# Mutating a nanobody against a RelE/ParE family toxin

The target is a type II toxin-antitoxin system RelE/ParE family toxin from Sphingobacteriaceae.

Target sequence: MELKIKYSRIAFRDLKDIYQFISRDSVRYAKKEIDDIRYAIKKLRLHPYRGKVFEYSDDEFTRELVFKNYRIIYDIADNKTIIILTIHHHSRSLGRNSAIDI

Starting nanobody, numbered sequentially along the chain: QVQLQESGGGLVQAGGSLRLSCAASGSTISDSILGWYRQAPGKEREFVAAINSGGRTNYADSVKGRFTISRDNAKNTVYLQMNSLKPEDTAVYYCAVKTPDSISYNYWGQGTQVTVSS

Folding the sequences together gives this model.
Amino acid sequence: MELKIKYSRIAFRDLKDIYQFISRDSVRYAKKEIDDIRYAIKKLRLHPYRGKVFEYSDDEFTRELVFKNYRIIYDIADNKTIIILTIHHHSRSLGRNSAIDI
Amino acid sequence: QVQLQESGGGLVQAGGSLRLSCAASGSTISDSILGWYRQAPGKEREFVAAINSGGRTNYADSVKGRFTISRDNAKNTVYLQMNSLKPEDTAVYYCAVKTPDSISYNYWGQGTQVTVSS
């Protein structure tokens, strides 16, 4: 039985922010990246424990899925629901070109 | 808004049992992850047990087999059954709620004292 995926308000905002950031250079790539993220999340419907226990969680229900340069934090809320809590881009080598990012 | 109030603490001899209750008010907790923590004098607060809205449980190794977390959504209440108590279990026990929109426990009770004498 496949679980339901719900997105928190923060997770929706995170996806919008990722899309808008990439769209400044390429709308096509922005759409592909969002589709790839959503597909990685969708696979949790069959494998809810695939992400590791979130580093700062004491219980086993809050999880972290790493996909590309994204960390997707989610809850195994019950037997039929996963809640995506936040999606954030961790530090990456692109910032090493600091003349571009300043 | 969720307000939490623990009860059922007290003094008990080693080997004895206590049942803690935590009643929630202000909002239902039926969709939330519920937990128990404890803090002994001079020590950091530590995780004891958690239960998700579907009833799956998770325990700290130090209490596994002796403590049982449960929930009664109709009473908006979470419980901790503590058996085979040891002096090392002496602490203030806190219930906590992790709501569906939070990555961490965002509501906490005021705590109830459990003292286990030798």
């Amino acid at each position: 039985m496949e679980l339901k995926i719900k997105y928190s308000r923060i997770a929706f905002r995170d996806l919008k922010d990722i899309y808008q950031f990439i769209s400044r250079d390429s709308v096509r790539y922005a759409k592909k990246e969002i589709d790839d993220i959503r597909y990685a999340i969708k696979k949790l419907r069959l494998h809810p424990y695939r992400g590791k226990v979130f580093e700062y969680s004491d219980d086993e229900f809050t999880r972290e899925l790493v996909f590309k340069n994204y960390r997707i934090i989610y809850d195994i809320a019950d037997n039929k629901t996963i809640i995506i809590l936040t999606i954030h881009h961790h530090s990456r080598s692109l910032g090493r070109n600091s003349a571009i990012d300043i | 808004q969720v307000q939490l109030q623990e009860s059922g603490g007290g003094l008990v001899q080693a080997g004895g049992s206590l049942r803690l209750s935590c009643a929630a008010s202000g909002s239902t907790i039926s969709d939330s992850i519920l937990g128990w923590y404890r803090q002994a004098p001079g020590k950091e607060r530590e995780f004891v047990a958690a239960i998700n809205s579907g009833g799956r449980t998770n325990y700290a190794d130090s209490v596994k087999g002796r403590f049982t977390i449960s929930r009664d959504n109709a009473k908006n209440t979470v419980y901790l059954q503590m058996n085979s108590l040891k002096p090392e279990d002496t602490a203030v026990y806190y219930c906590a709620v992790k709501t569906p929109d939070s990555i961490s426990y965002n509501y906490w009770g005021q705590g109830t004292q459990v003292t286990v004498s030798s």

All structures and binding changes here are computed predictions, not measurements.

## Isoleucine 33 to arginine, asparagine 58 to serine, aspartate 101 to tyrosine

The predicted effect on binding is plainly favorable. In CDR1, Ile33 only rests against the target's Phe61. Arg33 keeps that contact, forms salt bridges with the target's Asp59 and Asp75, and hydrogen bonds to its Thr62. The binder's Lys98 switches its own salt bridge from Asp59 to Asp75.

In CDR2, Ser58 gives up a hydrogen bond to the target's Glu60 backbone and lies against Asp59 and Phe61. In CDR3, Asp101 hardly reaches the target, whereas Tyr101 covers its Tyr7, Ser8 and Ile83. Better charge pairing and added packing may both help. This mutant becomes the template.

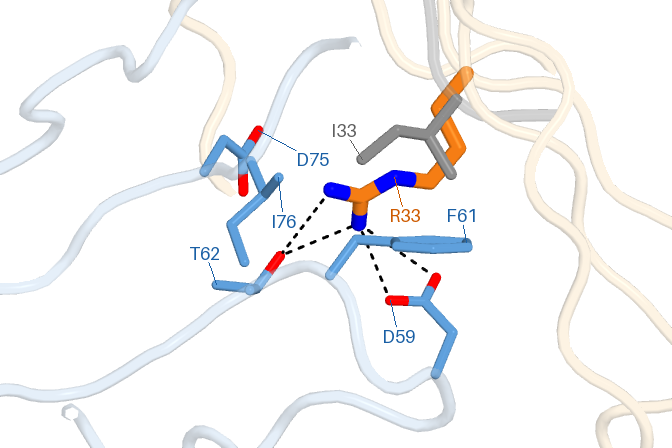
Isoleucine 33 to arginine, with the old side chain gray, the new one orange, and target residues including Asp59, Phe61 and Asp75 blue. These views use one predicted model apiece and draw its polar contacts as dashes; the text counts only contacts that most of the models share.

## Glycine 54 to glutamine, tyrosine 105 to isoleucine

In this mutant, modelled binding is greatly diminished. Gln54 presses on the target's Asp78 and Asn79, which glycine only grazes, but nearby Asn52 in CDR2 loses its hold on the target's Ile76 backbone and Ala77. A side chain at 54 may push the loop out of place. In CDR3, Ile105 cannot replace tyrosine's hydrogen bond to the target's Asp59.

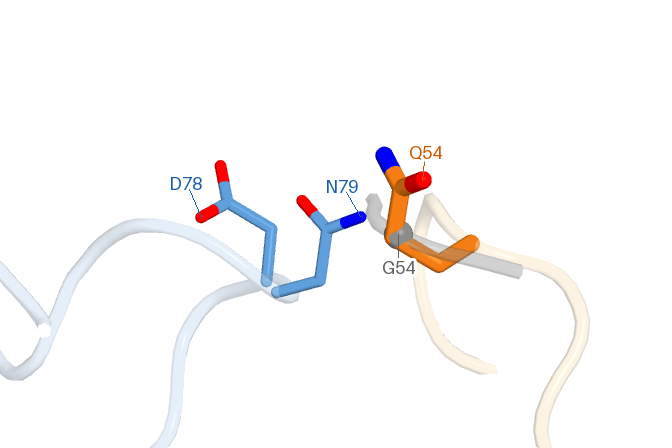
Glycine 54 to glutamine beside the target's Asp78 and Asn79.

## Arginine 56 to threonine, tyrosine 101 to tryptophan

The binder carrying these mutations is predicted to underperform the template. Thr56 stays against the target's Phe61 but is too short for arginine's hydrogen bonds to Tyr49 and Asn79. Trp101 still covers the target's Ser8 and Ile83, trading Tyr7 for Lys6, so the larger ring brings no obvious extra packing. Either change could be responsible.

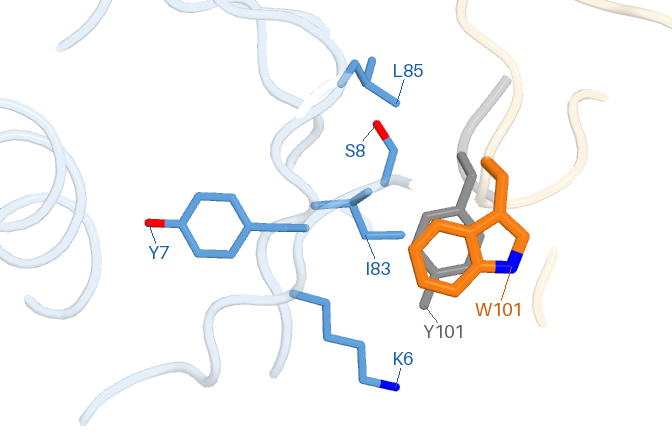
Tyrosine 101 to tryptophan near the target's Lys6, Tyr7, Ser8 and Ile83.

## Isoleucine 103 to phenylalanine, tyrosine 105 to glutamine

Computed binding by this variant resembles the template's, although the nanobody shifts position. Ile103 sits on the target's Leu85 and Thr86, while Phe103 lands on its Tyr56 and Asp58. Gln105 finds no stable partner. The binder's Arg33 leaves Asp59 and Phe61 to lie against Asp75 and Leu85. Gains and losses seem to cancel, and the template is kept.

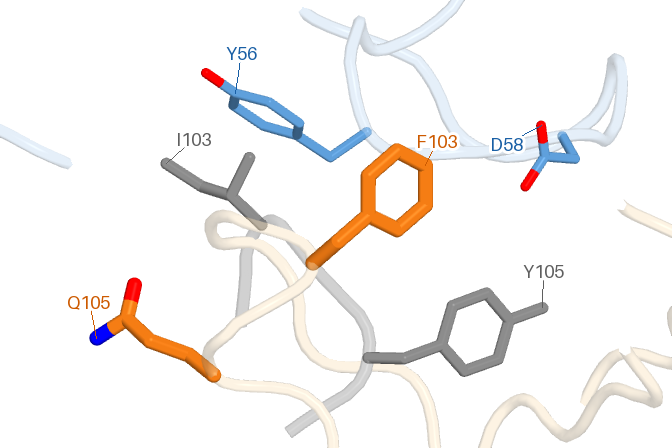
Isoleucine 103 to phenylalanine and tyrosine 105 to glutamine with the target's Tyr56 and Asp58, the old binder overlaid on the new pose.

## Arginine 33 to asparagine, tyrosine 101 to glutamine

For this pair, predicted binding is far lower. Short, neutral Asn33 hydrogen bonds to the target's Asp75 but gives up arginine's salt bridges and its contacts with Phe61 and Thr62. Gln101 reaches the target's Ser8 and the Arg9 backbone while leaving Tyr7 and Ile83. New hydrogen bonds appear to be poor compensation for a charge and an aromatic ring.

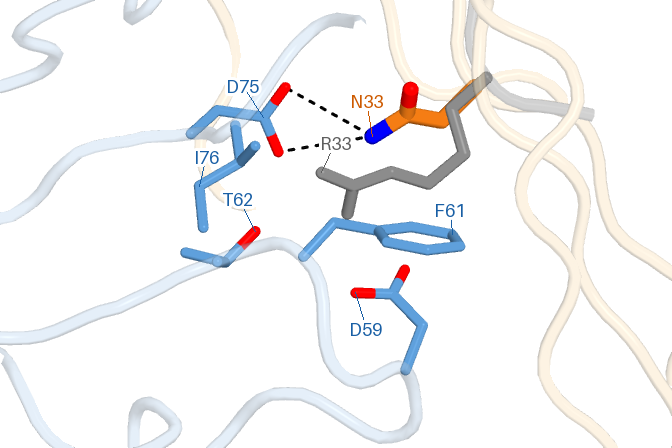
Arginine 33 to asparagine among the target's Asp59, Phe61, Thr62 and Asp75.

## Arginine 33 to proline, serine 53 to arginine, glycine 54 to asparagine

As a result of these mutations, much of the expected affinity is lost. Pro33 touches the target's Phe61 and Ala77 but offers its aspartates no charge. Ser53 pairs backbone to backbone with the target's Ala77, whereas Arg53 scarcely makes contact. Asn54 gains a hydrogen bond to the target's Asn79 backbone, yet the binder's Asn52 again lets go of Ile76. Both CDR1 and CDR2 are disturbed, so the cost may be shared.

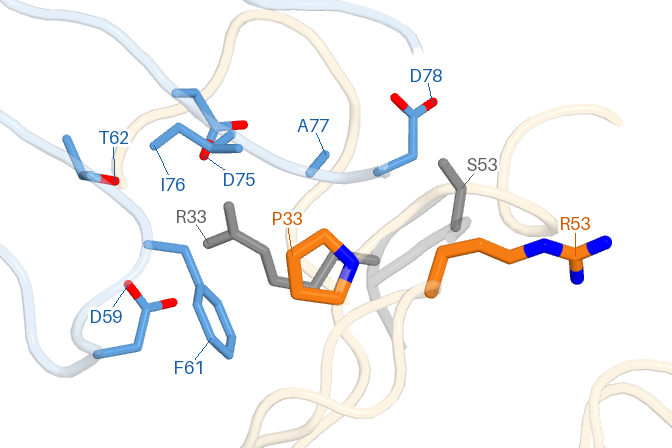
Arginine 33 to proline and serine 53 to arginine near the target's Asp59, Phe61, Asp75 and Ala77.

## Serine 53 to alanine, arginine 56 to serine

The modelled effect is a clear improvement in binding. Ala53 loses serine's hydroxyl but keeps the backbone pairing with the target's Ala77. Ser56 stays on the target's Phe61 without arginine's hydrogen bonds to Tyr49 and Asn79, which suggests those bonds are dispensable. The binder's Tyr101 picks up the target's Lys6, but the contacts do not really explain the gain. This mutant becomes the template.

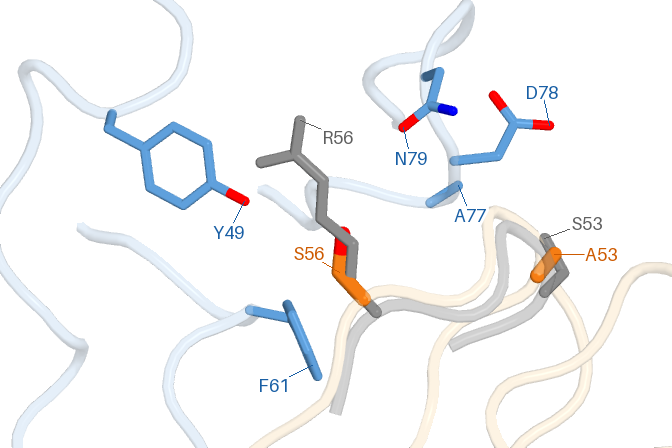
Serine 53 to alanine and arginine 56 to serine with the target's Tyr49, Phe61, Ala77 and Asn79.

## Lysine 98 to arginine, isoleucine 103 to methionine, tyrosine 105 to tryptophan

In this CDR3 mutant, predicted binding is clearly enhanced. Arg98 retains lysine's salt bridge with the target's Asp75, and its broader charged tip adds a hydrogen bond to Thr62. Ile103 only brushes the target in the template, while flexible Met103 settles onto its hydrophobic Leu85 and Ala99. Trp105 loses the hydrogen bond to the target's Asp59, so that bond looks nonessential. All three mutations pass into the new template.

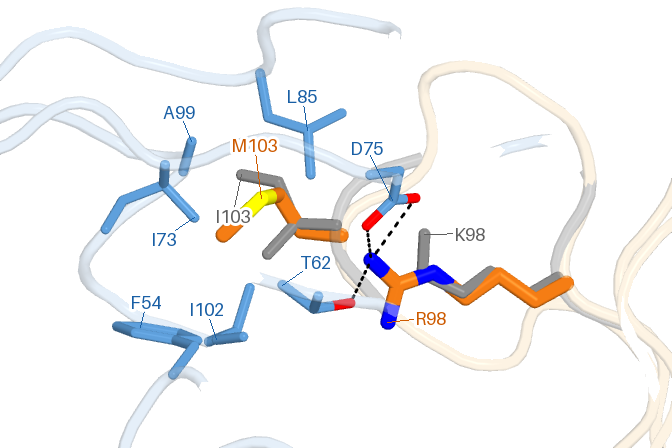
Lysine 98 to arginine and isoleucine 103 to methionine with the target's Thr62, Asp75, Leu85 and Ala99.

## Alanine 50 to methionine, serine 58 to leucine, arginine 98 to leucine

This binder is expected to underperform the template badly, and it has no reliable docked structure. In the template, Ala50 and Ser58 sit against the target's acidic loop around Asp59, with Ser58 now bonded to the Glu60 backbone. Bulky, oily replacements may crowd that loop, and Leu98 cannot form a salt bridge with the target's Asp75.

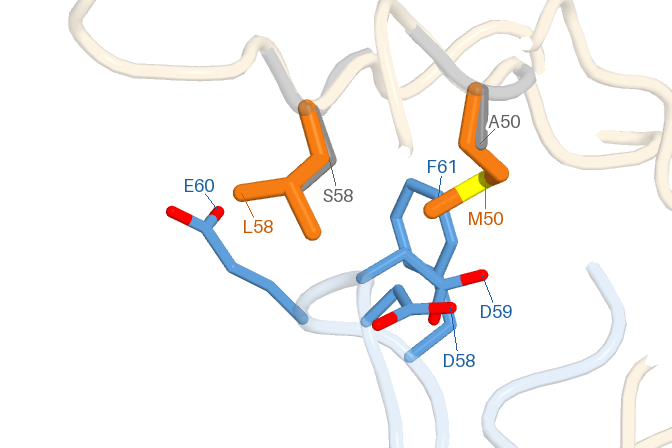
Alanine 50 to methionine and serine 58 to leucine, overlaid on the template's pose beside target residues Asp58 to Phe61.

## Arginine 33 to leucine, serine 56 to alanine, methionine 103 to tyrosine

Predicted binding by this variant trails the template's. Leu33 keeps only the target's Phe61, although the binder's Arg98 steps in to pair with Asp59. Ala56 touches Phe61 just as serine does. Tyr103 leaves the target's Ala99 but spreads over Ile10, Leu85 and Thr86, and hydrogen bonds to the Leu85 backbone. The missing charge at 33 is the likeliest cause.

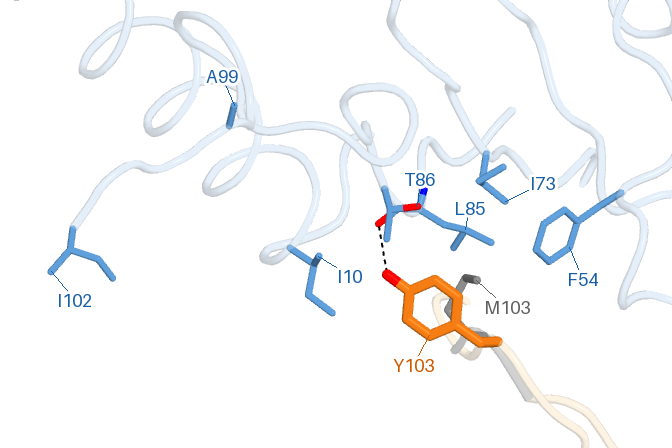
Methionine 103 to tyrosine near the target's Ile10, Leu85, Thr86 and Ala99.

## Arginine 33 to glutamine, glycine 54 to leucine, tyrosine 101 to serine

For this mutant, computed binding is much lower, and its placement on the target is uncertain. Gln33 lacks the charge that suits the target's Asp59 and Asp75. Leu54 adds bulk where glycine's backbone now bonds to the target's Asn79, and Ser101 removes the ring covering Lys6, Ser8 and Ile83. Any of these could contribute.

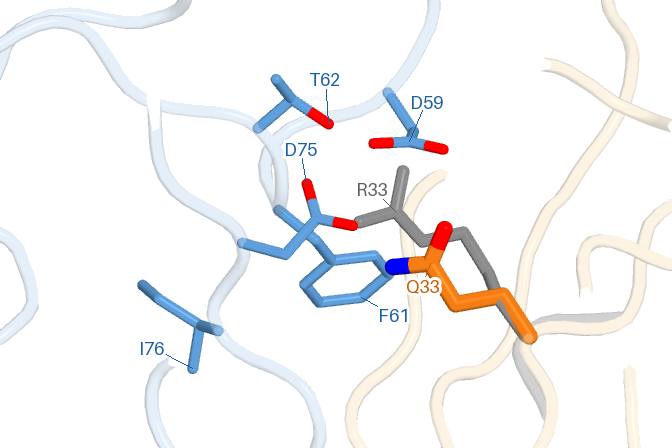
Arginine 33 to glutamine, overlaid on the template's pose near the target's Asp59, Thr62 and Asp75.

## Alanine 50 to glycine, glycine 54 to tyrosine, tyrosine 101 to arginine

With these mutations, predicted affinity falls steeply, and no trustworthy complex emerges. Gly50 lacks the methyl group that meets the target's Asp59, and Tyr54 puts a large ring into the close approach to Asn79. Arg101 would bring positive charge near the target's Lys6, where repulsion is plausible.

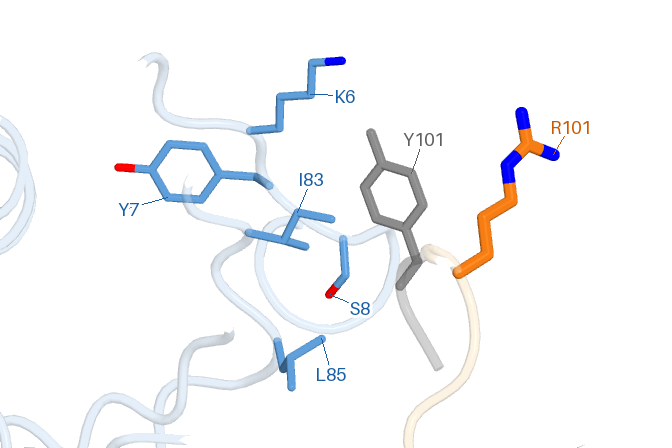
Tyrosine 101 to arginine, overlaid on the template's pose near the target's Lys6, Ser8 and Ile83.

## Glycine 54 to leucine, serine 56 to arginine

The computed effect on binding is strongly unfavorable. Leu54 leans on the target's Asp78 and Asn79 in place of glycine's backbone hydrogen bond. Arg56 regains the target's Tyr49 but leaves Phe61. Meanwhile, the binder's Asn52 and Ala53 lose their backbone hydrogen bonds to the target's Ile76 and Ala77. Earlier templates carry Arg56 with those bonds intact, so leucine is the stronger suspect.

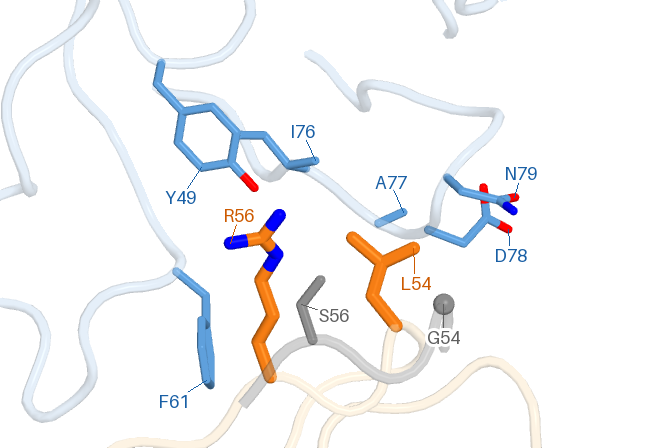
Glycine 54 to leucine and serine 56 to arginine with the target's Tyr49, Phe61, Asp78 and Asn79.

## Glycine 54 to proline, serine 58 to arginine, serine 102 to alanine

In this mutant, expected binding is sharply reduced. Pro54, which has no backbone NH, touches the target's Asp78 and loses the bond to Asn79. Arg58 swaps serine's backbone hydrogen bond for a salt bridge with the target's Glu60. Position 102 in CDR3 remains peripheral. The binder's Asn52 and Arg33 lose their bonds to Ile76 and Thr62, respectively, suggesting a poorer fit that the new salt bridge cannot offset.

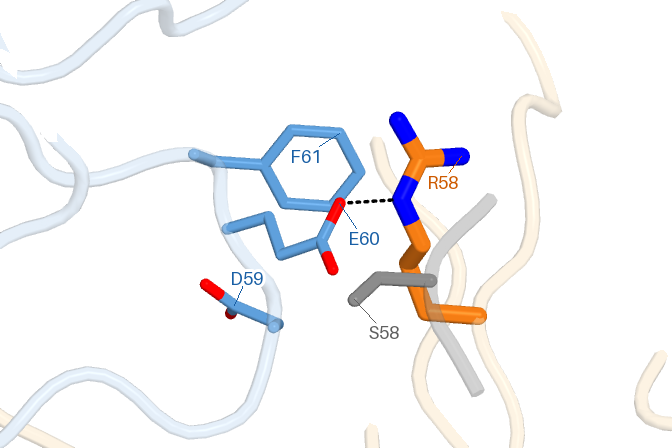
Serine 58 to arginine beside the target's Asp59, Glu60 and Phe61.

## Alanine 50 to leucine, glycine 54 to lysine, tyrosine 101 to leucine

The binder carrying this set is predicted to fall far short of the template, with no dependable binding position. Leu50 and Lys54 enlarge small residues lying against the target's Asp59 and Asn79, which may crowd CDR2. Leu101 could suit the target's Ile83 but lacks tyrosine's flat ring. These explanations remain tentative.

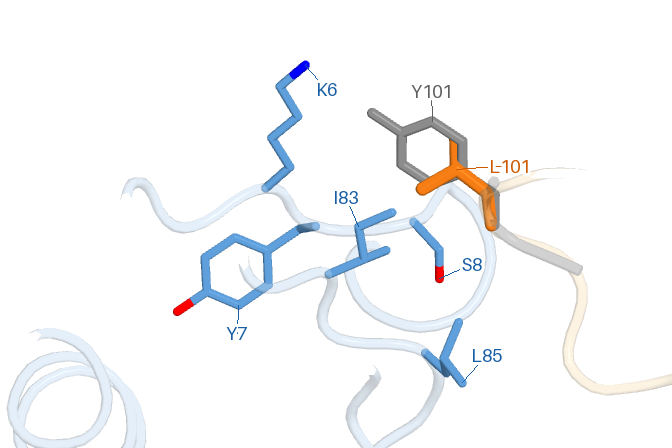
Tyrosine 101 to leucine, overlaid on the template's pose near the target's Lys6, Ser8 and Ile83.

## Asparagine 52 to phenylalanine, serine 56 to arginine, proline 100 to serine

Modelled binding by this variant lags far behind the template's. Phe52 keeps the target's Phe61, but it loses Ala77 and cannot make asparagine's hydrogen bond to the Ile76 backbone. Arg56 adds contact with the target's Asn79, while Ser100 loses proline's faint touch on Ile83 and may loosen CDR3. The binder's Arg33 also slips off Phe61 and Thr62, so the damage seems to spread.

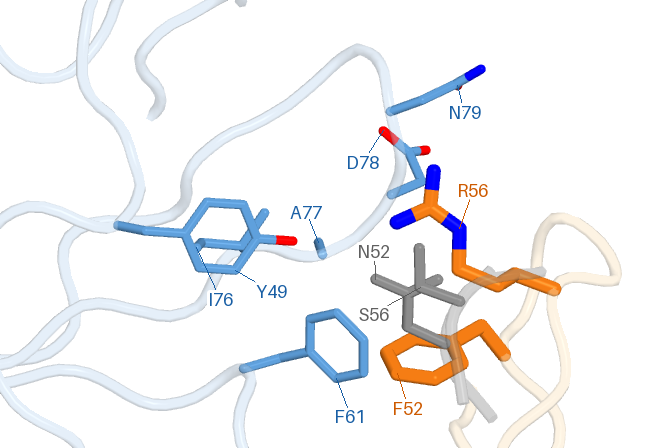
Asparagine 52 to phenylalanine and serine 56 to arginine with the target's Phe61, Ile76, Ala77 and Asn79.

## Serine 58 to alanine, arginine 98 to glycine

For this pair, predicted binding is much weaker. Ala58 stays by the target's Asp59 and Glu60 but loses Phe61 and the hydrogen bond to the Glu60 backbone. Gly98 gives up arginine's links to the target's Asp75 and Thr62, and the binder's Arg33 loses Thr62 too. The two arginines may work best together, though the missing hydroxyl at 58 could also matter.

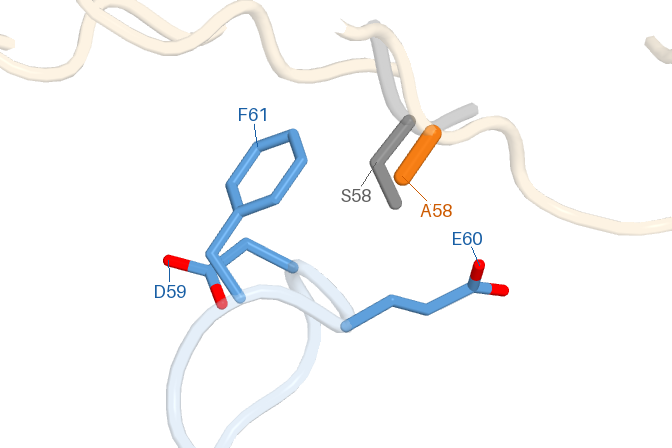
Serine 58 to alanine beside the target's Asp59, Glu60 and Phe61.

## What this target wants from a binder

The best design is the template that introduces Arg98, Met103 and Trp105, while inheriting Arg33, Ala53, Ser56, Ser58 and Tyr101. Its modelled interface is confident, and its predicted binding is far better than the starting nanobody's.

Final sequence: QVQLQESGGGLVQAGGSLRLSCAASGSTISDSRLGWYRQAPGKEREFVAAINAGGSTSYADSVKGRFTISRDNAKNTVYLQMNSLKPEDTAVYYCAVRTPYSMSWNYWGQGTQVTVSS

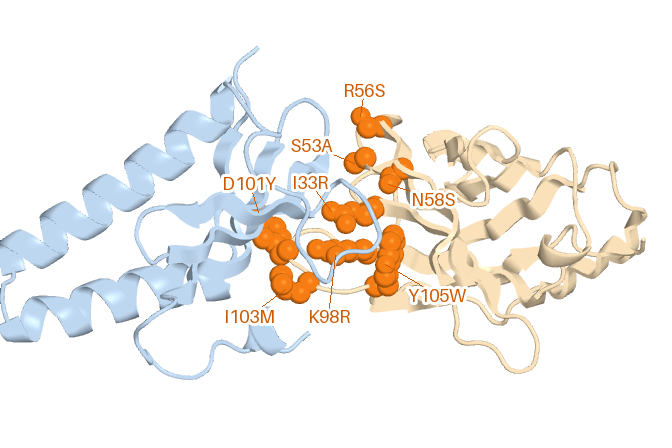
The final complex, with the target pale blue, the binder pale orange, and side chains that differ from the start as orange spheres.

The mutations arrive in groups, so their individual contributions are inferred. The predictions favor arginines at binder positions 33 and 98, facing the target's Asp59, Thr62 and Asp75. They also favor a compact CDR2: Ala50, Ser56 and Ser58 fit around the target's Asp59 to Phe61, while Asn52, Ala53 and Gly54 hydrogen bond along its Ile76 to Asn79 stretch.

In CDR3, the preferred residues are tyrosine at 101, over the target's Lys6, Ser8 and Ile83, and methionine at 103, on its Leu85 and Ala99. Position 105 needs no hydrogen bond. Framework residues Tyr37 and Phe47, never mutated here, rest against the target's Asp58.

The predictions argue against removing the charge at 33 or 98, replacing Tyr101, or adding bulk to CDR2. The most repeated warning concerns Gly54: every mutant that replaces it is predicted to bind far worse.